The site on this DUF6922 domain-containing protein from Saprospirales poses a problem of mixed chemistry. Its helices and loops present aromatic and aliphatic side chains right beside lysines, an aspartate and exposed backbone groups. A binder has to cover the greasy surface without leaving the polar groups short of partners or water.

Target sequence: MTAKQQVPSIRRHLLWEYNWDDIDFSRLATVVIERVIERGNADEWQEIVNFYGIDKILAVANKSTRLDKKHKKFTPLYLQSGFIHDPQRSGHYPS

The binder is a nanobody, numbered sequentially along its chain rather than by an antibody scheme.

Starting design: QVQLQESGGGLVQPGGSLRLSCAASGTIAEDSLLGWYRQAPGKERELVASIFLETFILYAESVEGRFTISRDNVKNTLYLQMNSLKPEDTAMYYCRDARTNSWGQGTQVTVSS

Here is the predicted structure of the unmutated complex.
Amino acid sequence: MTAKQQVPSIRRHLLWEYNWDDIDFSRLATVVIERVIERGNADEWQEIVNFYGIDKILAVANKSTRLDKKHKKFTPLYLQSGFIHDPQRSGHYPS
Amino acid sequence: QVQLQESGGGLVQPGGSLRLSCAASGTIAEDSLLGWYRQAPGKERELVASIFLETFILYAESVEGRFTISRDNVKNTLYLQMNSLKPEDTAMYYCRDARTNSWGQGTQVTVSS
Repeated sequence: MTAKQQVPSIRRHLLWEYNWDDIDFSRLATVVIERVIERGNADEWQEIVNFYGIDKILAVANKSTRLDKKHKKFTPLYLQSGFIHDPQRSGHYPS
Repeated sequence: QVQLQESGGGLVQPGGSLRLSCAASGTIAEDSLLGWYRQAPGKERELVASIFLETFILYAESVEGRFTISRDNVKNTLYLQMNSLKPEDTAMYYCRDARTNSWGQGTQVTVSS
């Protein structure tokens, strides 16, 4: 896969308190991941999987002090359900 | 093993509505992750909507606001209410229980002016 690291395509209102043009999605990973887990749509879940990888998302969810138990239970189920295409596990290129 | 069967597809005009049902042959676990997928000719199967514990409902962006997923635990049935249908919603629709990796055989939805 020719990796061209693009930022996750997520709705700006998920990060309403941040100046969008200044966001470093690598440094803000915890906040972005938590917001998509709490309020994201299916495409936004796919976007953060593509950008951060499943392992990073699981680590953030497990350590989070802001996500409730139900979100923590849901996250591994959804990520392992086959609803999400994981480019790391299906190979980088070709798809 | 749970067997799933979709129904409710058909031919509708743009702007119309359909309600898909997915009946299960056995009890679907209360904590199963259920979903609807669709596949148009020549395209990959894509997730349309998923539901977990009635509280975690996700939609593909393309259907959000138009489609509603729900389940009836007493009837052991998964539903997809599709409103404001568009030609690009034309596809074979499949239900799935991710816990058991069970799929239905599909029901065709065709939206044509």

All structures here are computed, and every gain or loss in binding is a prediction that no experiment has checked.

In the starting model, the binder's CDR2 residues F52, F56 and L58 surround target F74. Binder L33, Y37, L47, S50 and R96 gather around target F83, while binder Y59, E61 and E64 hydrogen-bond to target A42, D43 and N41, respectively. This design is the current lead at the outset, and each trial edits whichever design holds that place.

The first trial is L58F/A98N. Binder L58 rests against target A42, W45, F74 and Y78, and A98, in CDR3, only grazes target S81 and F83. Predicted affinity decreases sharply. The model cannot place the variant with confidence, so there are no new contacts to read. Both side chains grow, making crowding plausible, but this trial cannot separate their effects.

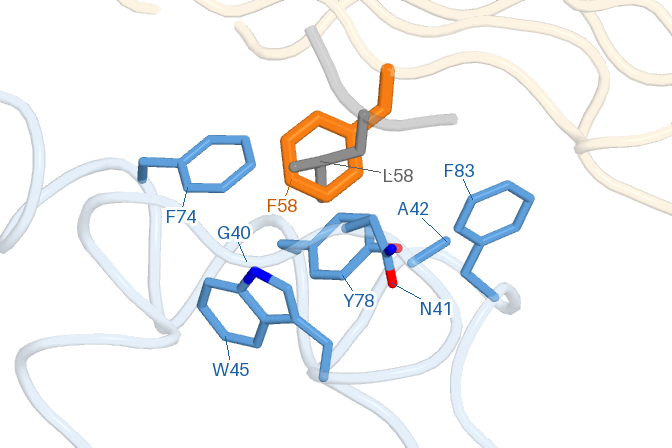
L58F near target A42, W45, F74 and Y78, with the old side chain in gray, the new one in orange and target residues in blue. Dashes in these pictures mark polar contacts in a single prediction; a bond that most other predictions lack is treated as absent in the text.

T55D puts a negative charge on a CDR2 residue that just brushes target K70. Predicted affinity is essentially unchanged, and T55 stays. D55 forms a salt bridge with K70, and binder D31 forms another with target K73, while binder E64 loses its hydrogen bond to target N41. Exposed ion pairs often repay little more than the cost of shedding water, which may be the case here.

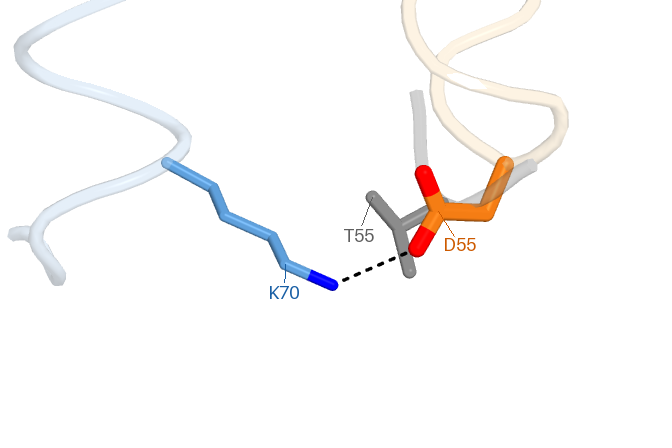
T55D beside target K70.

The next trial makes L58F alone, again replacing the leucine that meets target A42, W45, F74 and Y78. The edit is predicted to impair binding and is dropped. F58 touches the same residues, but binder Y59 and E61 lose their backbone hydrogen bonds to target A42 and D43, and binder F52 leaves target L77. The ring probably props the surfaces apart. The loss is smaller than with L58F/A98N, hinting that the asparagine adds a cost in that pair.

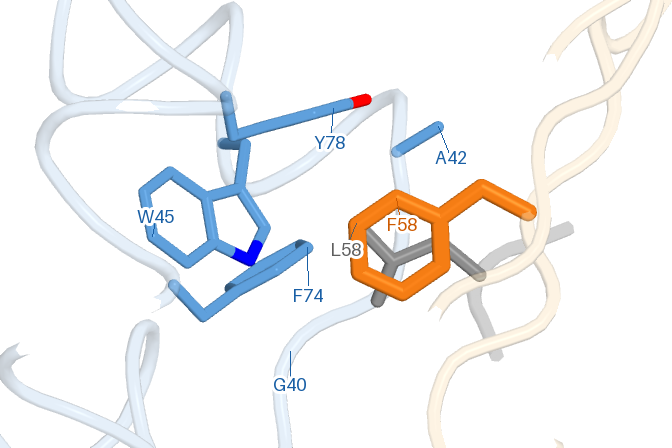
L58F among target A42, W45, F74 and Y78.

A98S adds a hydroxyl to the CDR3 alanine at the fringe of target S81 and F83. The variant is expected to bind about as well as the current lead, which keeps A98. Serine sits more closely against both residues, and binder Y37 gains a hydrogen bond to the backbone of target F83, but the bond from binder E64 to target N41 disappears. These small changes may cancel.

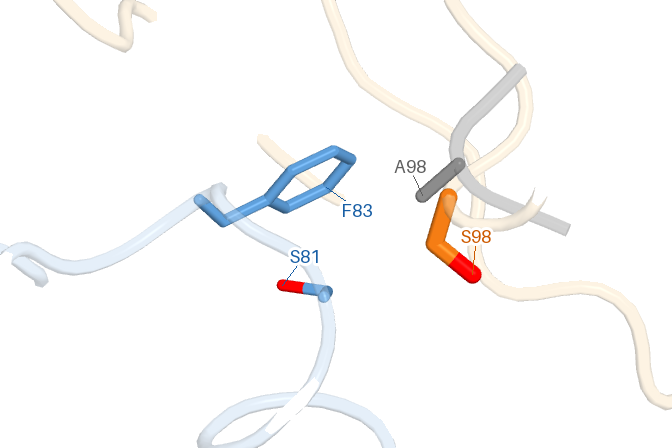
A98S next to target S81 and F83.

Y59L/R96K changes both sides of the interface. Binder Y59, in CDR2, makes a backbone-to-backbone hydrogen bond with target A42, while R96, in CDR3, lies against target F83 and bonds to the backbone of target S81. The pair is predicted to improve binding and becomes the current lead. L59 keeps the backbone bond, and K96 keeps the F83 contact but shows no bond to S81 in this model. Binder E64 now packs against target N41, and binder A98 against F83. Slimmer side chains may let their neighbors settle closer, though neither edit can be credited separately.

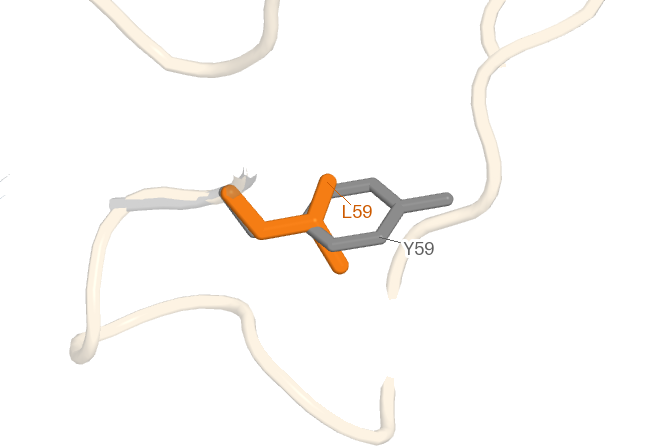
Y59L, with no target residue near enough to be drawn.

L59V shortens the new leucine, whose contact with target A42 runs through the backbone. Predicted affinity decreases, so L59 is retained. Valine preserves that hydrogen bond, and the only contact lost is the packing of binder E64 against target N41. The contacts explain little, although a side chain that branches so near the backbone might subtly reshape this stretch of the binder.

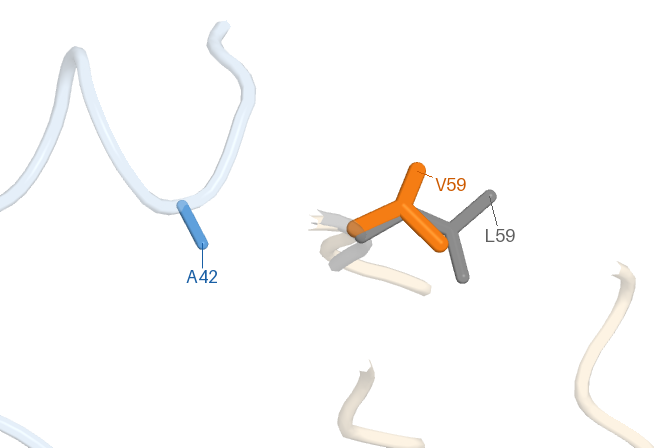
L59V near target A42.

F56N/L59V combines the same valine with a change to binder F56, whose ring covers target K70, H71 and F74. This variant is expected to be a much weaker binder and is set aside. N56 reaches only F74, while V59 keeps its backbone bond and binder E64 again loses its packing on target N41. Because the drop exceeds that of L59V alone, F56N probably adds to it: a short amide cannot cover the surface that the ring does.

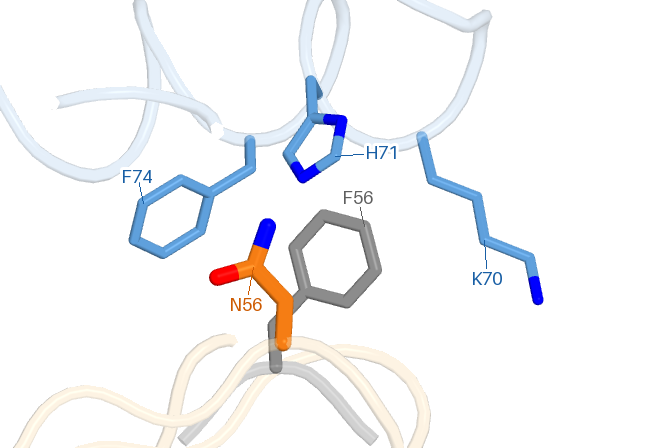
F56N facing target K70, H71 and F74.

G35R places a long, charged side chain in CDR1, where glycine makes only marginal contact with target F83. The edit is expected to reduce affinity greatly and is not kept. No reliable pose emerges. A likely explanation is that the space around F83, already lined by other binder residues, can neither fit an arginine nor satisfy its charge.

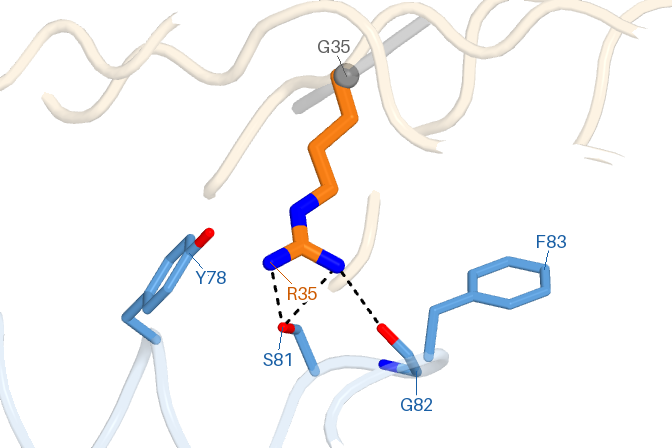
G35R near target Y78, S81, G82 and F83.

F52W enlarges the CDR2 ring that lies on target K73, F74 and L77. It is expected to enhance affinity, and the variant takes over as the current lead. W52 holds all of those contacts and extends to target K70, while binder A98 settles against target S81. The broader indole probably covers more of the helix face, including the lysines, whose hydrocarbon stems make good partners for a flat ring.

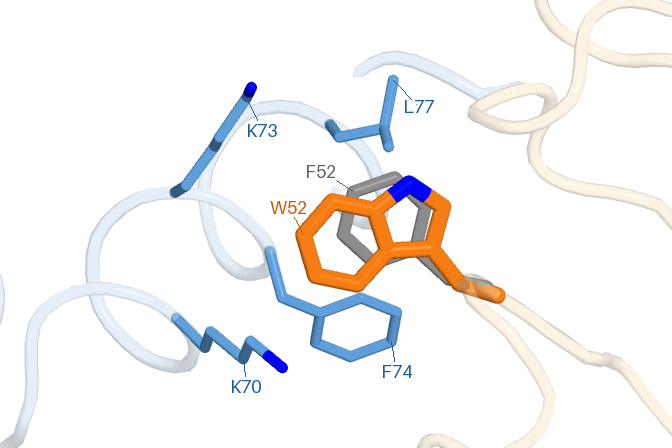
F52W against target K70, K73, F74 and L77.

L58Y tries a phenol in place of the leucine nestled among target A42, W45, F74 and Y78. It is predicted to impair binding severely, and L58 remains. The tyrosine hydrogen-bonds to the backbone of target I37 and touches target G40, but loses target Y78 from its set of contacts. As with phenylalanine, the ring seems too large for this recess, and a new hydrogen bond does not make up for the fit.

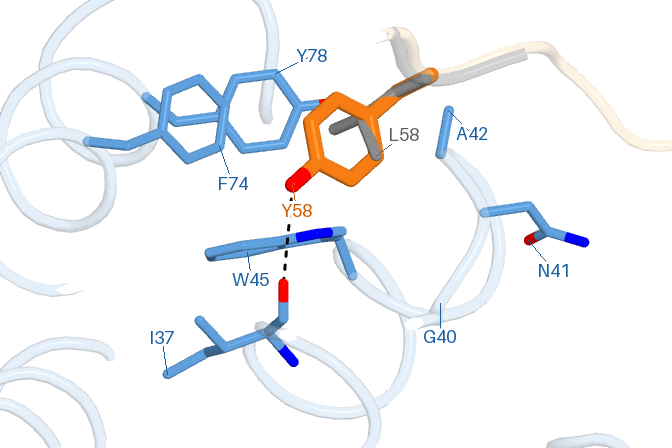
L58Y among target I37, G40, A42, W45, F74 and Y78.

G35L gives an uncharged, branched side chain to the glycine at the edge of target F83. In the prediction it scores below the current lead, so the glycine stays. L35 packs against target S81 and F83, but binder L33 loses its contact with F83, and binder Y37 loses the bonds it makes in the current lead to the backbone of target G82 and F83. Taken with G35R, this suggests that glycine leaves room its neighbors need.

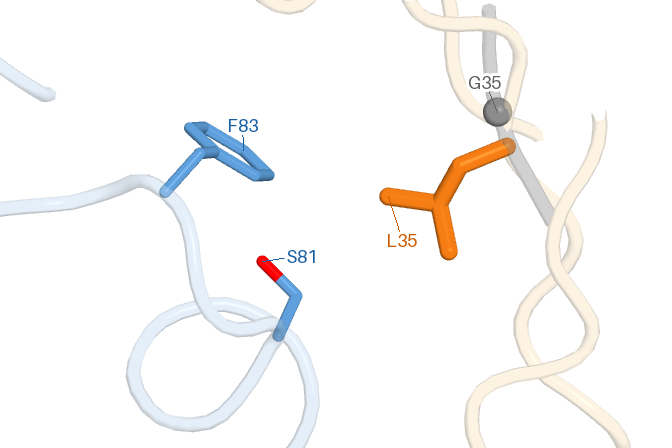
G35L beside target S81 and F83.

W52F/L59Y restores two starting residues while keeping K96. Binder W52 spans target K70, K73, F74 and L77, and L59 holds the backbone bond to target A42. Predicted affinity falls, and the reversions are discarded. F52 no longer reaches K70, while Y59 keeps the backbone bond. Binder Y37, E64 and A98 also give up interactions with target F83, N41 and S81, respectively. The result agrees with the earlier gain from W52 but does not isolate position 59.

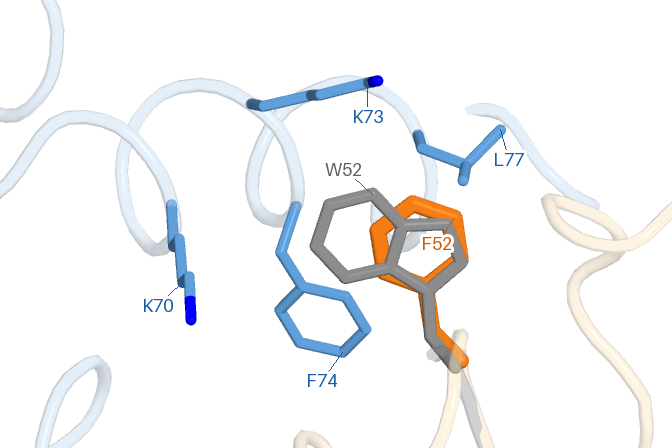
W52F against target K70, K73, F74 and L77.

K96V removes a charge from CDR3. In the model of the current lead, K96 lies against target F83 and does bond to the backbone of target S81. Predicted affinity increases, making this variant the current lead. V96 keeps only the F83 contact, while binder Y37 loses its bond to the F83 backbone and binder A98 draws away from S81. Since contacts are lost, they do not explain the gain. Valine may simply offer F83 a nonpolar neighbor without the cost of partly burying a flexible, charged chain.

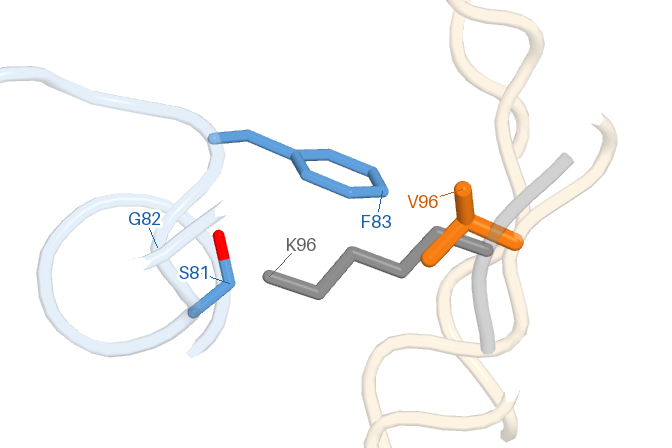
K96V near target S81, G82 and F83.

S50D introduces a carboxylate at a CDR2 serine that touches target F83. Binding is predicted to stay about level, and S50 is kept. D50 maintains that contact and both packs against and hydrogen-bonds to target Y78. However, binder Y37 loses its bond to the backbone of target G82, and binder W52 slips off target K70. The gains and losses appear to balance.

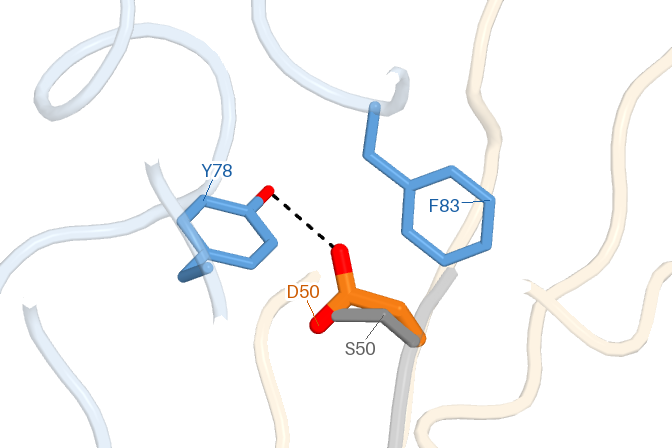
S50D beside target Y78 and F83.

W52P puts proline in place of the indole covering target K70, K73, F74 and L77. The variant is expected to be a far weaker binder, and W52 stands. Its placement on the target is too uncertain to interpret. Proline removes the aromatic surface and restricts the backbone, so it probably costs packing and may also distort CDR2.

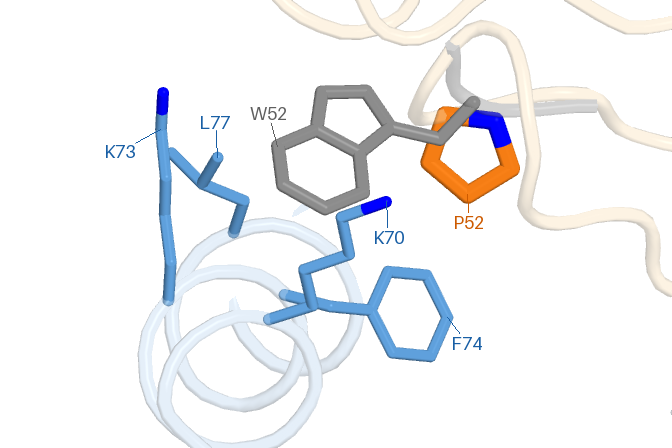
W52P facing target K70, K73, F74 and L77.

A98Q lengthens the CDR3 alanine, which now rests against target F83. Predicted affinity hardly moves, so A98 carries forward. Glutamine touches target S81 as well as F83 and hydrogen-bonds to the backbone of target G82. As with serine, extra contact brings no clear benefit, perhaps because water serves these peripheral groups equally well.

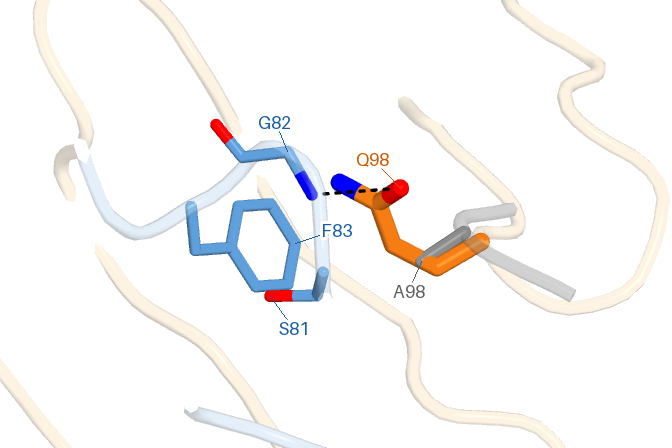
A98Q next to target S81, G82 and F83.

L58F is now tried alongside binder W52, L59 and V96, with the leucine still seated against target A42, W45, F74 and Y78. The computed result scores far below the current lead, and the edit is dropped. F58 keeps the same partners, but the backbone bonds from binder L59 and E61 to target A42 and D43 break, and binder L33 leaves target L77. A salt bridge from binder D31 to target K73 does not compensate. Losing the same backbone bonds in both backgrounds strengthens the case that the ring acts as a wedge.

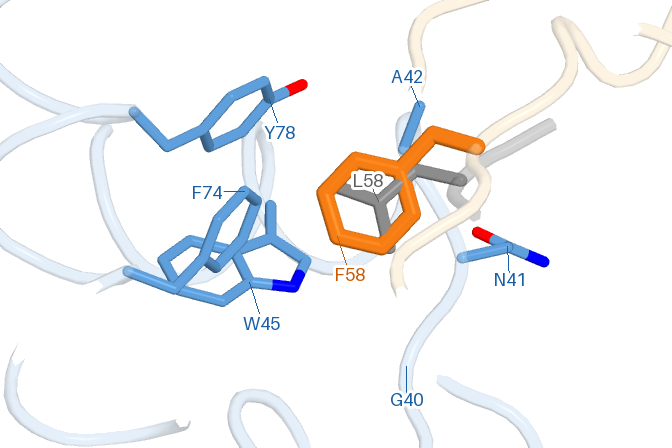
L58F among target G40, A42, W45, F74 and Y78.

W52Y/F56T alters both CDR2 rings. Binder W52 covers target K70, K73, F74 and L77, and F56 covers target K70, H71 and F74. The pair is expected to reduce affinity sharply and is not adopted. The model finds no dependable binding mode. Shrinking both side chains probably uncovers much of the helix around F74, but the share of each edit is unknown.

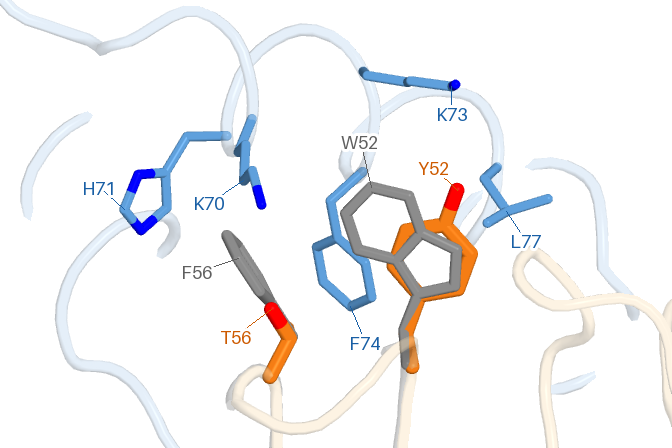
W52Y/F56T laid onto the earlier design's pose, near target K70, H71, K73, F74 and L77.

The best design overall carries F52W/Y59L/R96V relative to the start. It is predicted to bind far more strongly, and its interface is modelled with confidence.

Final design: QVQLQESGGGLVQPGGSLRLSCAASGTIAEDSLLGWYRQAPGKERELVASIWLETFILLAESVEGRFTISRDNVKNTLYLQMNSLKPEDTAMYYCVDARTNSWGQGTQVTVSS

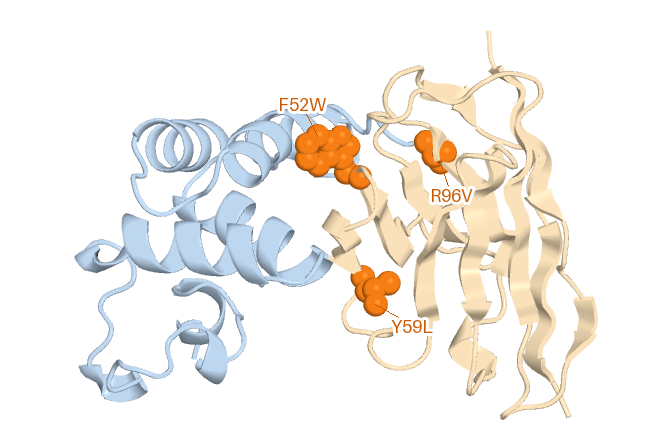
The final complex, with the target in pale blue, the binder in pale orange and the side chains that differ from the start as orange spheres.

The predictions favor a binder that covers the patches around target F74 and F83 with closely fitting, mostly nonpolar side chains. Over the F74 helix they favor broad rings, with tryptophan at binder position 52 and phenylalanine at 56. The recess formed by target A42, W45, F74 and Y78 prefers leucine at binder position 58 to either aromatic tried. Beside it, the backbone bonds from binder positions 59 and 61 to target A42 and D43 appear worth preserving, and leucine suits position 59 better than valine.

Around target F83, the predictions favor valine over lysine at binder position 96 and glycine at 35, leaving space for binder L33 and Y37 to work alongside L47 and S50. Polar edits at binder positions 50, 55 and 98, made singly, add contacts without a clear predicted gain. The changes to avoid are rings at 58, bulk at 35, proline at 52 and, on the evidence of paired edits, small polar residues at 56.